Researcher: The target is a DUF1330 domain-containing protein from Nostocaceae: MLIMLYYKLVGHTPVAVNSLLEWQDYLHSVQDSGQHLVAETIVGEAKVSTNFSGFDLTFGDPPLLFETMVLGGPHHGRMQRYSTWEQARFGHDRTVIEVMTTSPPDE

The starting nanobody, numbered sequentially along its chain, is: EVQLVESGGGVVQPGGSLRLSCVASRIILFLGNVAWYRQTPGNQRDWLATINLFGNTYYADSVKGRFTVSRDNAKNTVYLQMNSLRPEDTALYYCRDMDLSYWGQGTLVTVSS

Modeller: All structures and binding outcomes here are computed predictions, not measurements.

Researcher: The first candidate combines N33G in the binder's CDR1 with N52Y in CDR2. How does it fare?

Modeller: It ranks far below the starting sequence. Binder N33 hydrogen-bonds to target E67 and rests against M69, while binder N52 only grazes target N51. Glycine removes a bonding side chain and tyrosine may crowd the interface, but the candidate has no reliable pose, and the two effects cannot be separated.

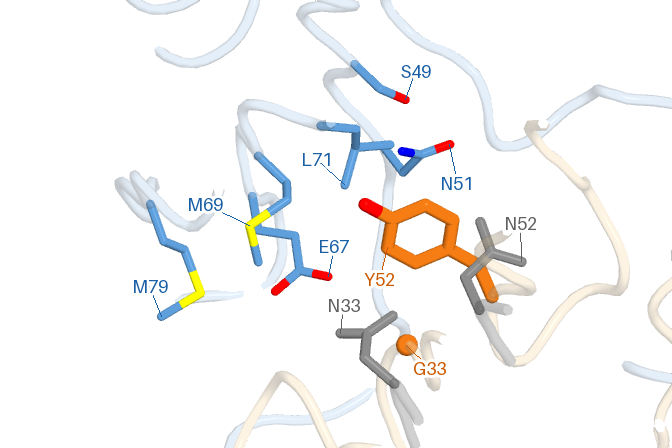
N33G and N52Y near target N51, E67 and M69, with old side chains gray, new ones orange and target residues blue. Here and below, any dashes link polar atoms that lie close in one sampled model; the text follows the consensus of the predictions, so the two can differ.

Researcher: What about L53D, in CDR2?

Modeller: Predicted binding is sharply reduced. The leucine lies against target W23, L27 and F55, all hydrophobic, and with aspartate no convincing complex emerges. Burying a carboxylate there probably costs it its surrounding water without supplying a polar partner.

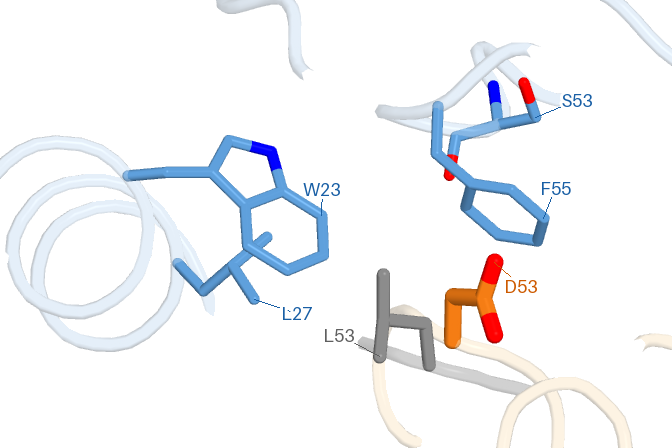
L53D overlaid on the earlier pose, with target W23, L27 and F55.

Researcher: And L29Q, in CDR1?

Modeller: Predicted binding is essentially unchanged. Leucine only brushes target Y6, and glutamine makes similarly faint contact with Y6 and L20, so there seems little packing to lose. The starting nanobody remains the parent sequence, on which candidates are built.

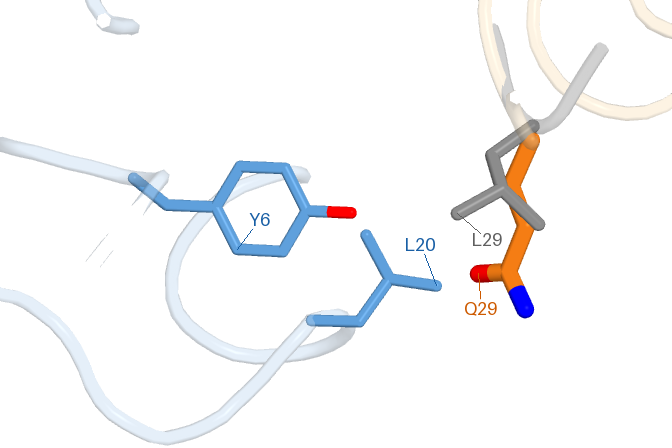
L29Q beside target Y6 and L20.

Researcher: What does L100R do in CDR3?

Modeller: It outperforms the start by a wide margin in silico and becomes the parent sequence. Arginine lies against target L57 just as leucine does, and elsewhere binder N56 gains packing against target H36. Arginine's long stem may preserve the nonpolar contact while its charged tip reaches water, but these contacts do not explain so large a gain.

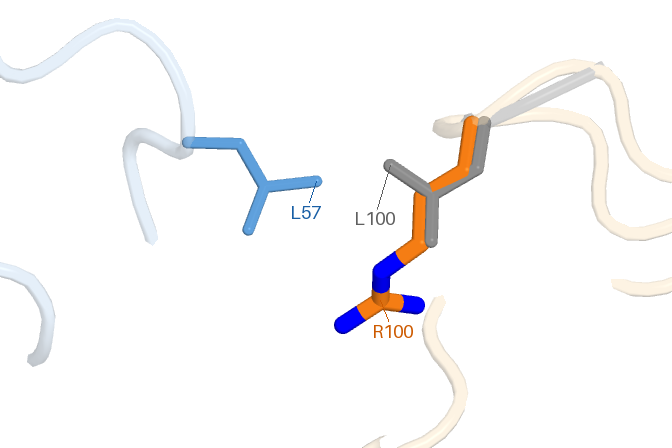
L100R beside target L57.

Researcher: Suppose F54P in CDR2 is paired with the reversal R100L.

Modeller: That is predicted to be very damaging. In the parent sequence, binder F54 nestles among target L27, V30, H36, F52 and S53, and binder R100 meets target L57. The candidate cannot be placed reliably. Since the starting nanobody has a defined pose with L100, proline is the likely cause of that, perhaps by removing the aromatic ring and constraining the loop.

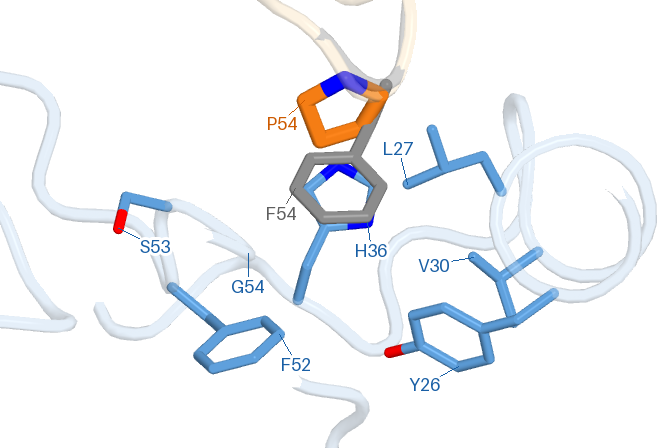
F54P overlaid on the earlier pose, with target L27, V30, H36 and F52.

Researcher: How does F30L in CDR1 compare?

Modeller: It ranks much lower. The phenylalanine reaches target L5, Y6, W23 and F55, whereas leucine keeps only W23. This largely aromatic patch appears to need a broad, flat ring that spans several residues at once.

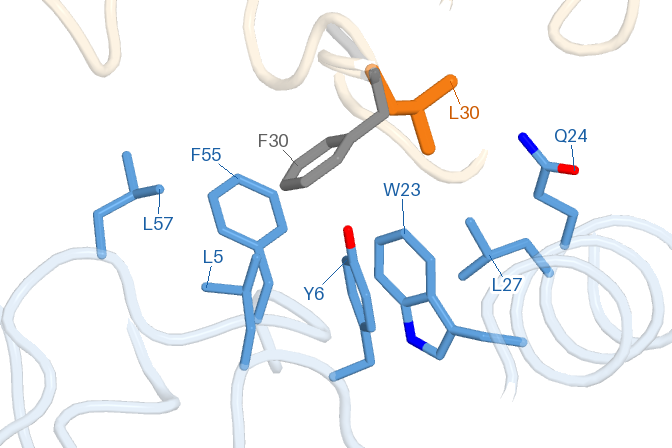
F30L with target L5, Y6, W23 and F55.

Researcher: What happens with G55S, in CDR2?

Modeller: It is predicted to be tolerated, ranking about level, and is not carried forward. Glycine has only a glancing contact with target D32, and serine an equally light one with Q31. The position seems to lie at the rim, with room for a small side chain.

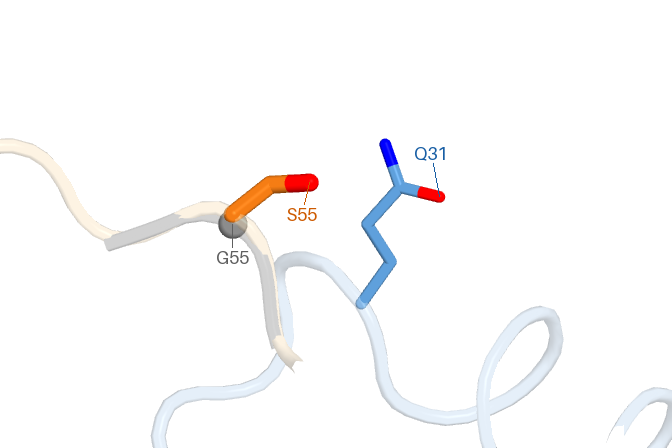
G55S beside target Q31.

Researcher: And D99I, in CDR3?

Modeller: This candidate underperforms badly in silico. The aspartate rests on target F55, though close to the like-charged E67. Isoleucine removes that repulsion but meets target M79 instead of F55. Binder F54, N56 and Y58 also lose packing against target S53, H36 and S49, respectively, which suggests that the disturbance spreads to CDR2.

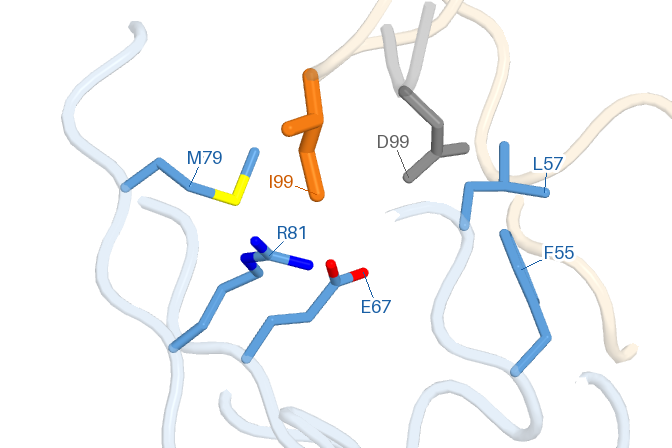
D99I with target F55, E67, M79 and R81.

Researcher: What comes of F54Y, in CDR2?

Modeller: Predicted binding is improved, and F54Y joins L100R in the parent sequence. The ring keeps target L27, V30 and H36, adds Q31, and trades packing on F52 and S53 for a hydrogen bond to the F52 backbone. Elsewhere, binder F30 gains target L20, binder Y58 hydrogen-bonds to target E40, binder L53 shifts from target L27 to S53, and binder N56 loses target H36. Tyrosine plausibly helps by adding a polar anchor to the aromatic fit, though the surrounding shifts may contribute.

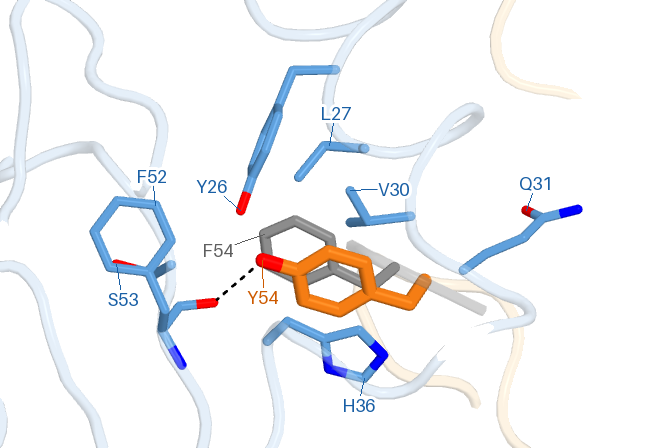
F54Y with target L27, V30, Q31, H36 and F52.

Researcher: Further along CDR2, what is the effect of Y58S?

Modeller: It ranks lower. Tyrosine hydrogen-bonds to target E40 and lies across E40, K47 and L71 on the target's strands. Serine makes a hydrogen bond to K47, which apparently does not repay the lost packing and the bond to E40.

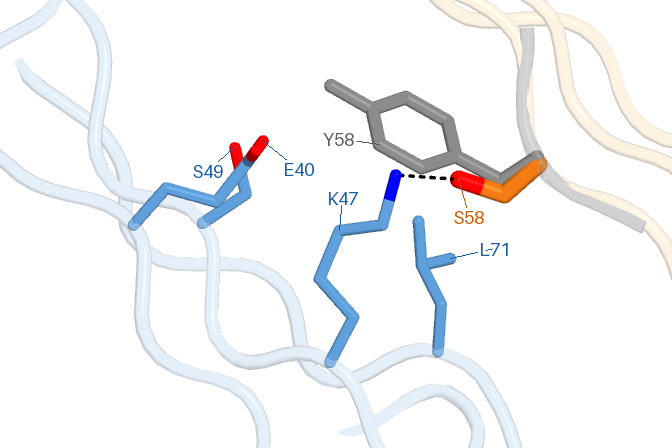
Y58S with target E40, K47 and L71.

Researcher: What if CDR2 takes L53I and Y58K together?

Modeller: Predicted binding falls steeply, and no dependable pose is found. In the parent sequence, binder L53 touches target S53 and F55, while binder Y58 covers target E40, K47 and L71. Isoleucine branches closer to the backbone and may fit poorly, and lysine loses the ring and could repel K47. Either replacement, or both, could be responsible.

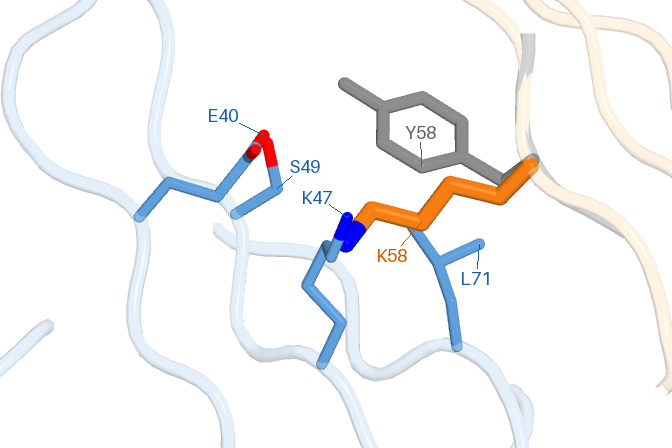
Y58K overlaid on the earlier pose, with target E40, K47 and L71.

Researcher: How about the reversal Y54F with D99R in CDR3?

Modeller: The pair ranks far lower. Phenylalanine gives up the hydrogen bond to the target F52 backbone and the contact with Q31. Binder D99 has a salt bridge to target R81 and sits near E67; arginine inverts this, pairing with E67 but facing the positive R81. Despite some new contacts elsewhere, binder F30 loses target F55 and binder R100 loses target L57. Undoing F54Y probably explains part of the drop, and arginine's bulk may add to it.

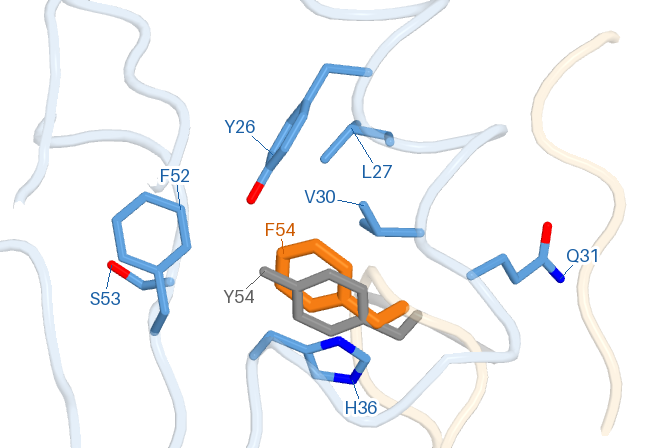
Y54F with target L27, V30, Q31, H36 and F52.

Researcher: What does D99N do by itself?

Modeller: It leaves predicted binding about the same, so the parent sequence keeps D99. Asparagine retains the contact with target F55 and hydrogen-bonds to E67, but gives up the salt bridge to R81. The relieved repulsion and lost attraction may roughly cancel.

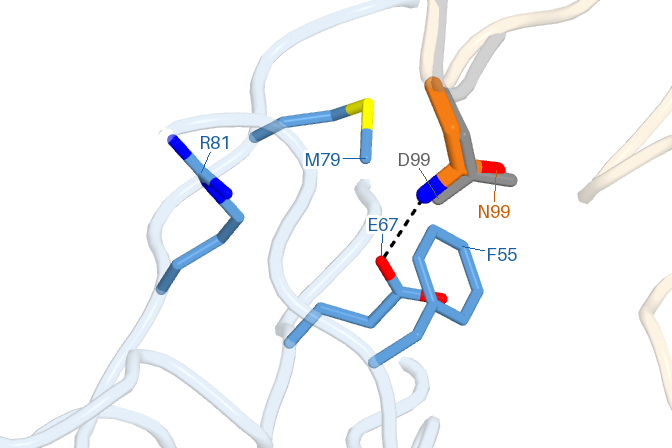
D99N with target F55, E67 and R81.

Researcher: And Y54I, back in CDR2?

Modeller: That replacement is predicted to be highly damaging, with no trustworthy pose. Isoleucine has no hydroxyl to offer the target F52 backbone, and its short, branched shape probably cannot span L27, V30, Q31 and H36. Phenylalanine also lacks the hydroxyl yet occupies this site, so the ring looks like the greater loss.

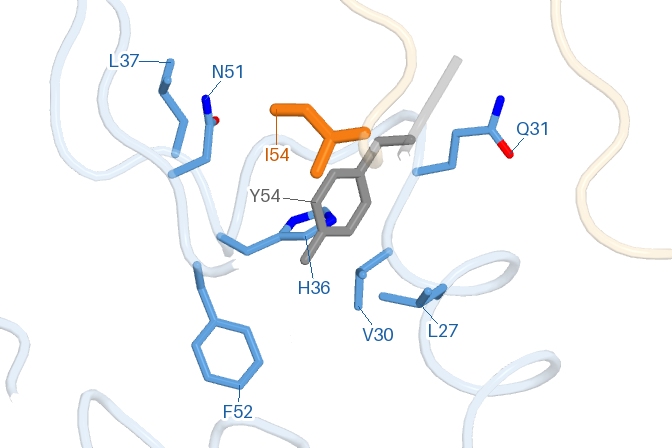
Y54I with target L27, V30, Q31, H36 and F52.

Researcher: How does F30Y fare in CDR1?

Modeller: It strongly underperforms the parent sequence in silico. Phenylalanine contacts target Y6, L20, W23 and F55, but tyrosine holds only W23. Unlike at binder position 54, the added hydroxyl finds no hydrogen-bond partner, and it may push the ring out of place.

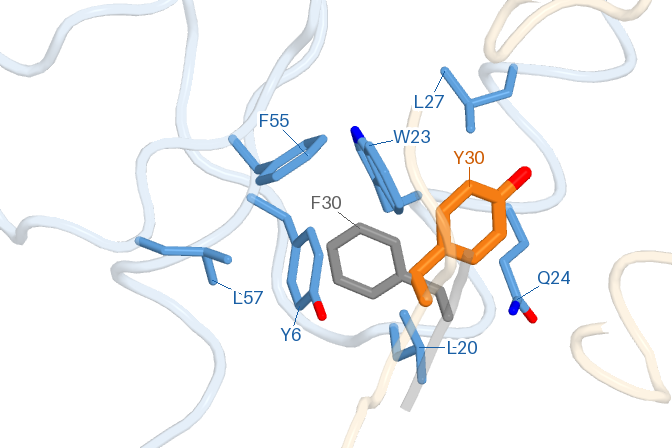
F30Y with target Y6, L20, W23 and F55.

Researcher: And F30I at the same position?

Modeller: Predicted binding is greatly reduced. Isoleucine keeps target Y6 and W23 but misses L20 and F55, and binder D99 loses target F55 too. New hydrogen bonds from binder Y54 to target Q31 and binder N56 to target H36 do not compensate. Together with leucine and tyrosine, this suggests that both the shape and the nonpolar edge of phenylalanine matter.

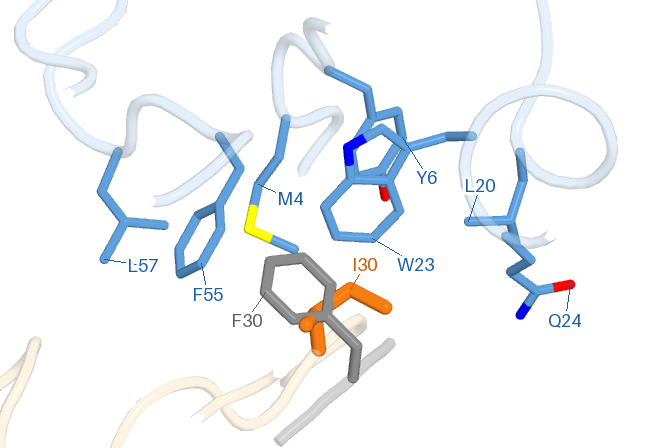
F30I with target Y6, L20, W23 and F55.

Researcher: What happens when D99N is combined with S101D in CDR3?

Modeller: This candidate ranks higher, and both replacements enter the parent sequence. Binder N99 again keeps target F55 and exchanges the R81 salt bridge for a hydrogen bond to E67. Neither serine nor aspartate at binder position 101 touches the target consistently. Because D99N alone is neutral, the gain appears to need S101D, alone or in partnership. It restores the loop's net charge, but no direct contact explains the benefit.

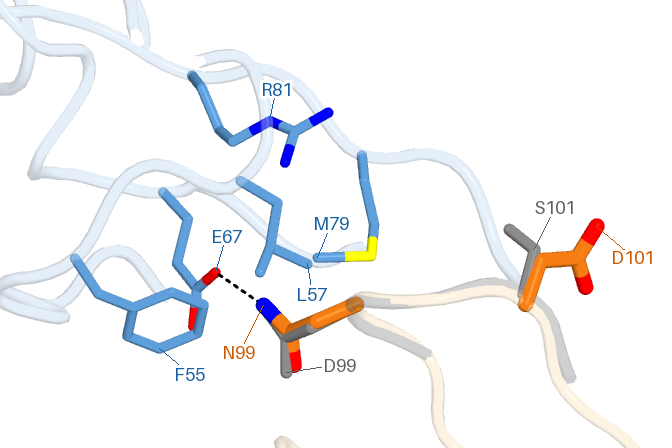
D99N and S101D with target F55, E67 and R81.

Researcher: What about Y58L, in CDR2?

Modeller: It ranks far below the parent sequence. Leucine still meets target K47 and L71 but loses both the packing and the hydrogen bond with E40. Binder M98 gains target M69 and L71, while binder L29 loses target L20 and framework residue W47 loses target L71. Considering serine too, the site seems to favor a side chain that offers both broad packing and a polar tip.

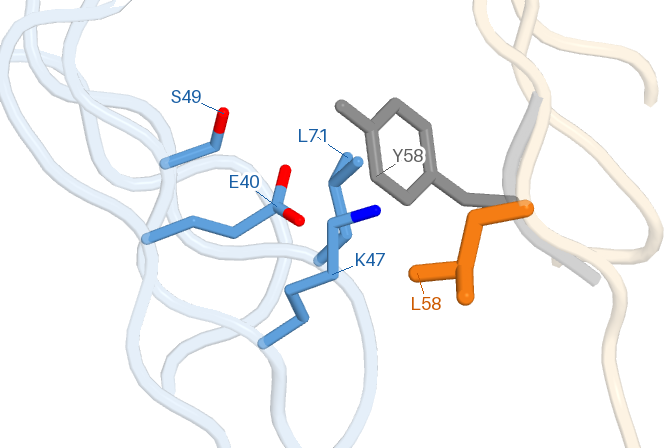
Y58L with target E40, K47 and L71.

Researcher: And L29I in CDR1 with Y54D in CDR2?

Modeller: The combination is predicted to be severely damaging and yields no credible pose. In the parent sequence, binder L29 leans on target L20, and binder Y54 fills the site lined by target L27, V30, Q31 and H36. Aspartate is the likelier culprit, since it puts a short, charged group where a ring sits, but neither replacement is examined alone.

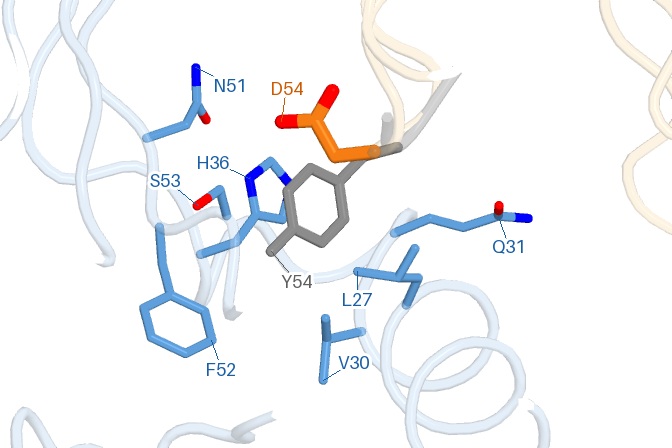
Y54D overlaid on the earlier pose, with target L27, V30, H36 and F52.

Researcher: Which design ranks highest overall?

Modeller: The one carrying F54Y, D99N, L100R and S101D. It far outperforms the start in silico, and its interface is predicted with confidence.

Its sequence is: EVQLVESGGGVVQPGGSLRLSCVASRIILFLGNVAWYRQTPGNQRDWLATINLYGNTYYADSVKGRFTVSRDNAKNTVYLQMNSLRPEDTALYYCRDMNRDYWGQGTLVTVSS

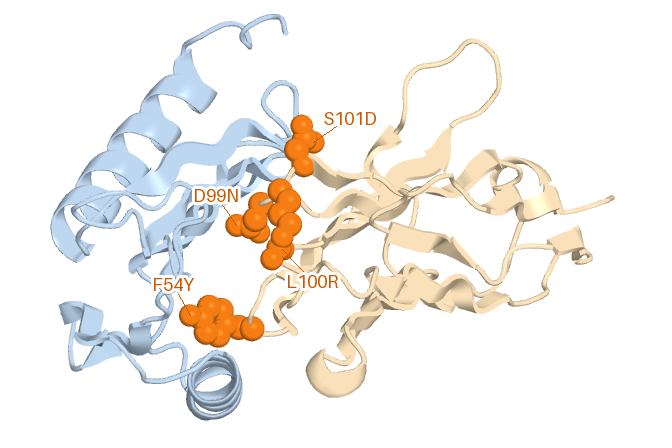
The whole final complex, with the target pale blue, the binder pale orange and side chains that differ from the start as orange spheres.

Researcher: What does this target want from a binder?

Modeller: The predictions favor three aromatic anchors on the binder. Position 30 prefers phenylalanine, against target Y6, L20, W23 and F55. Position 54 prefers tyrosine, whose ring meets the target helix at L27, V30 and Q31 while it hydrogen-bonds to the F52 backbone. Position 58 also prefers tyrosine, covering target K47 and L71 and bonding to E40.

Around these, the favored design keeps binder L53 against target F55, binder N33 bonded to target E67, and binder W47 and T50 against target L71, although those last two are never varied. At binder position 99, between the opposite charges of target E67 and R81, a compact polar aspartate or asparagine does best. CDR3 also ranks higher with R100, and with D101 alongside N99, for reasons the contacts leave open.

The predictions argue against trading the anchor rings for aliphatic or small side chains, adding a hydroxyl at binder position 30, or placing aspartate at 53 or isoleucine at 99. The lightly engaged positions 29 and 55 accept glutamine and serine, respectively, with no predicted gain.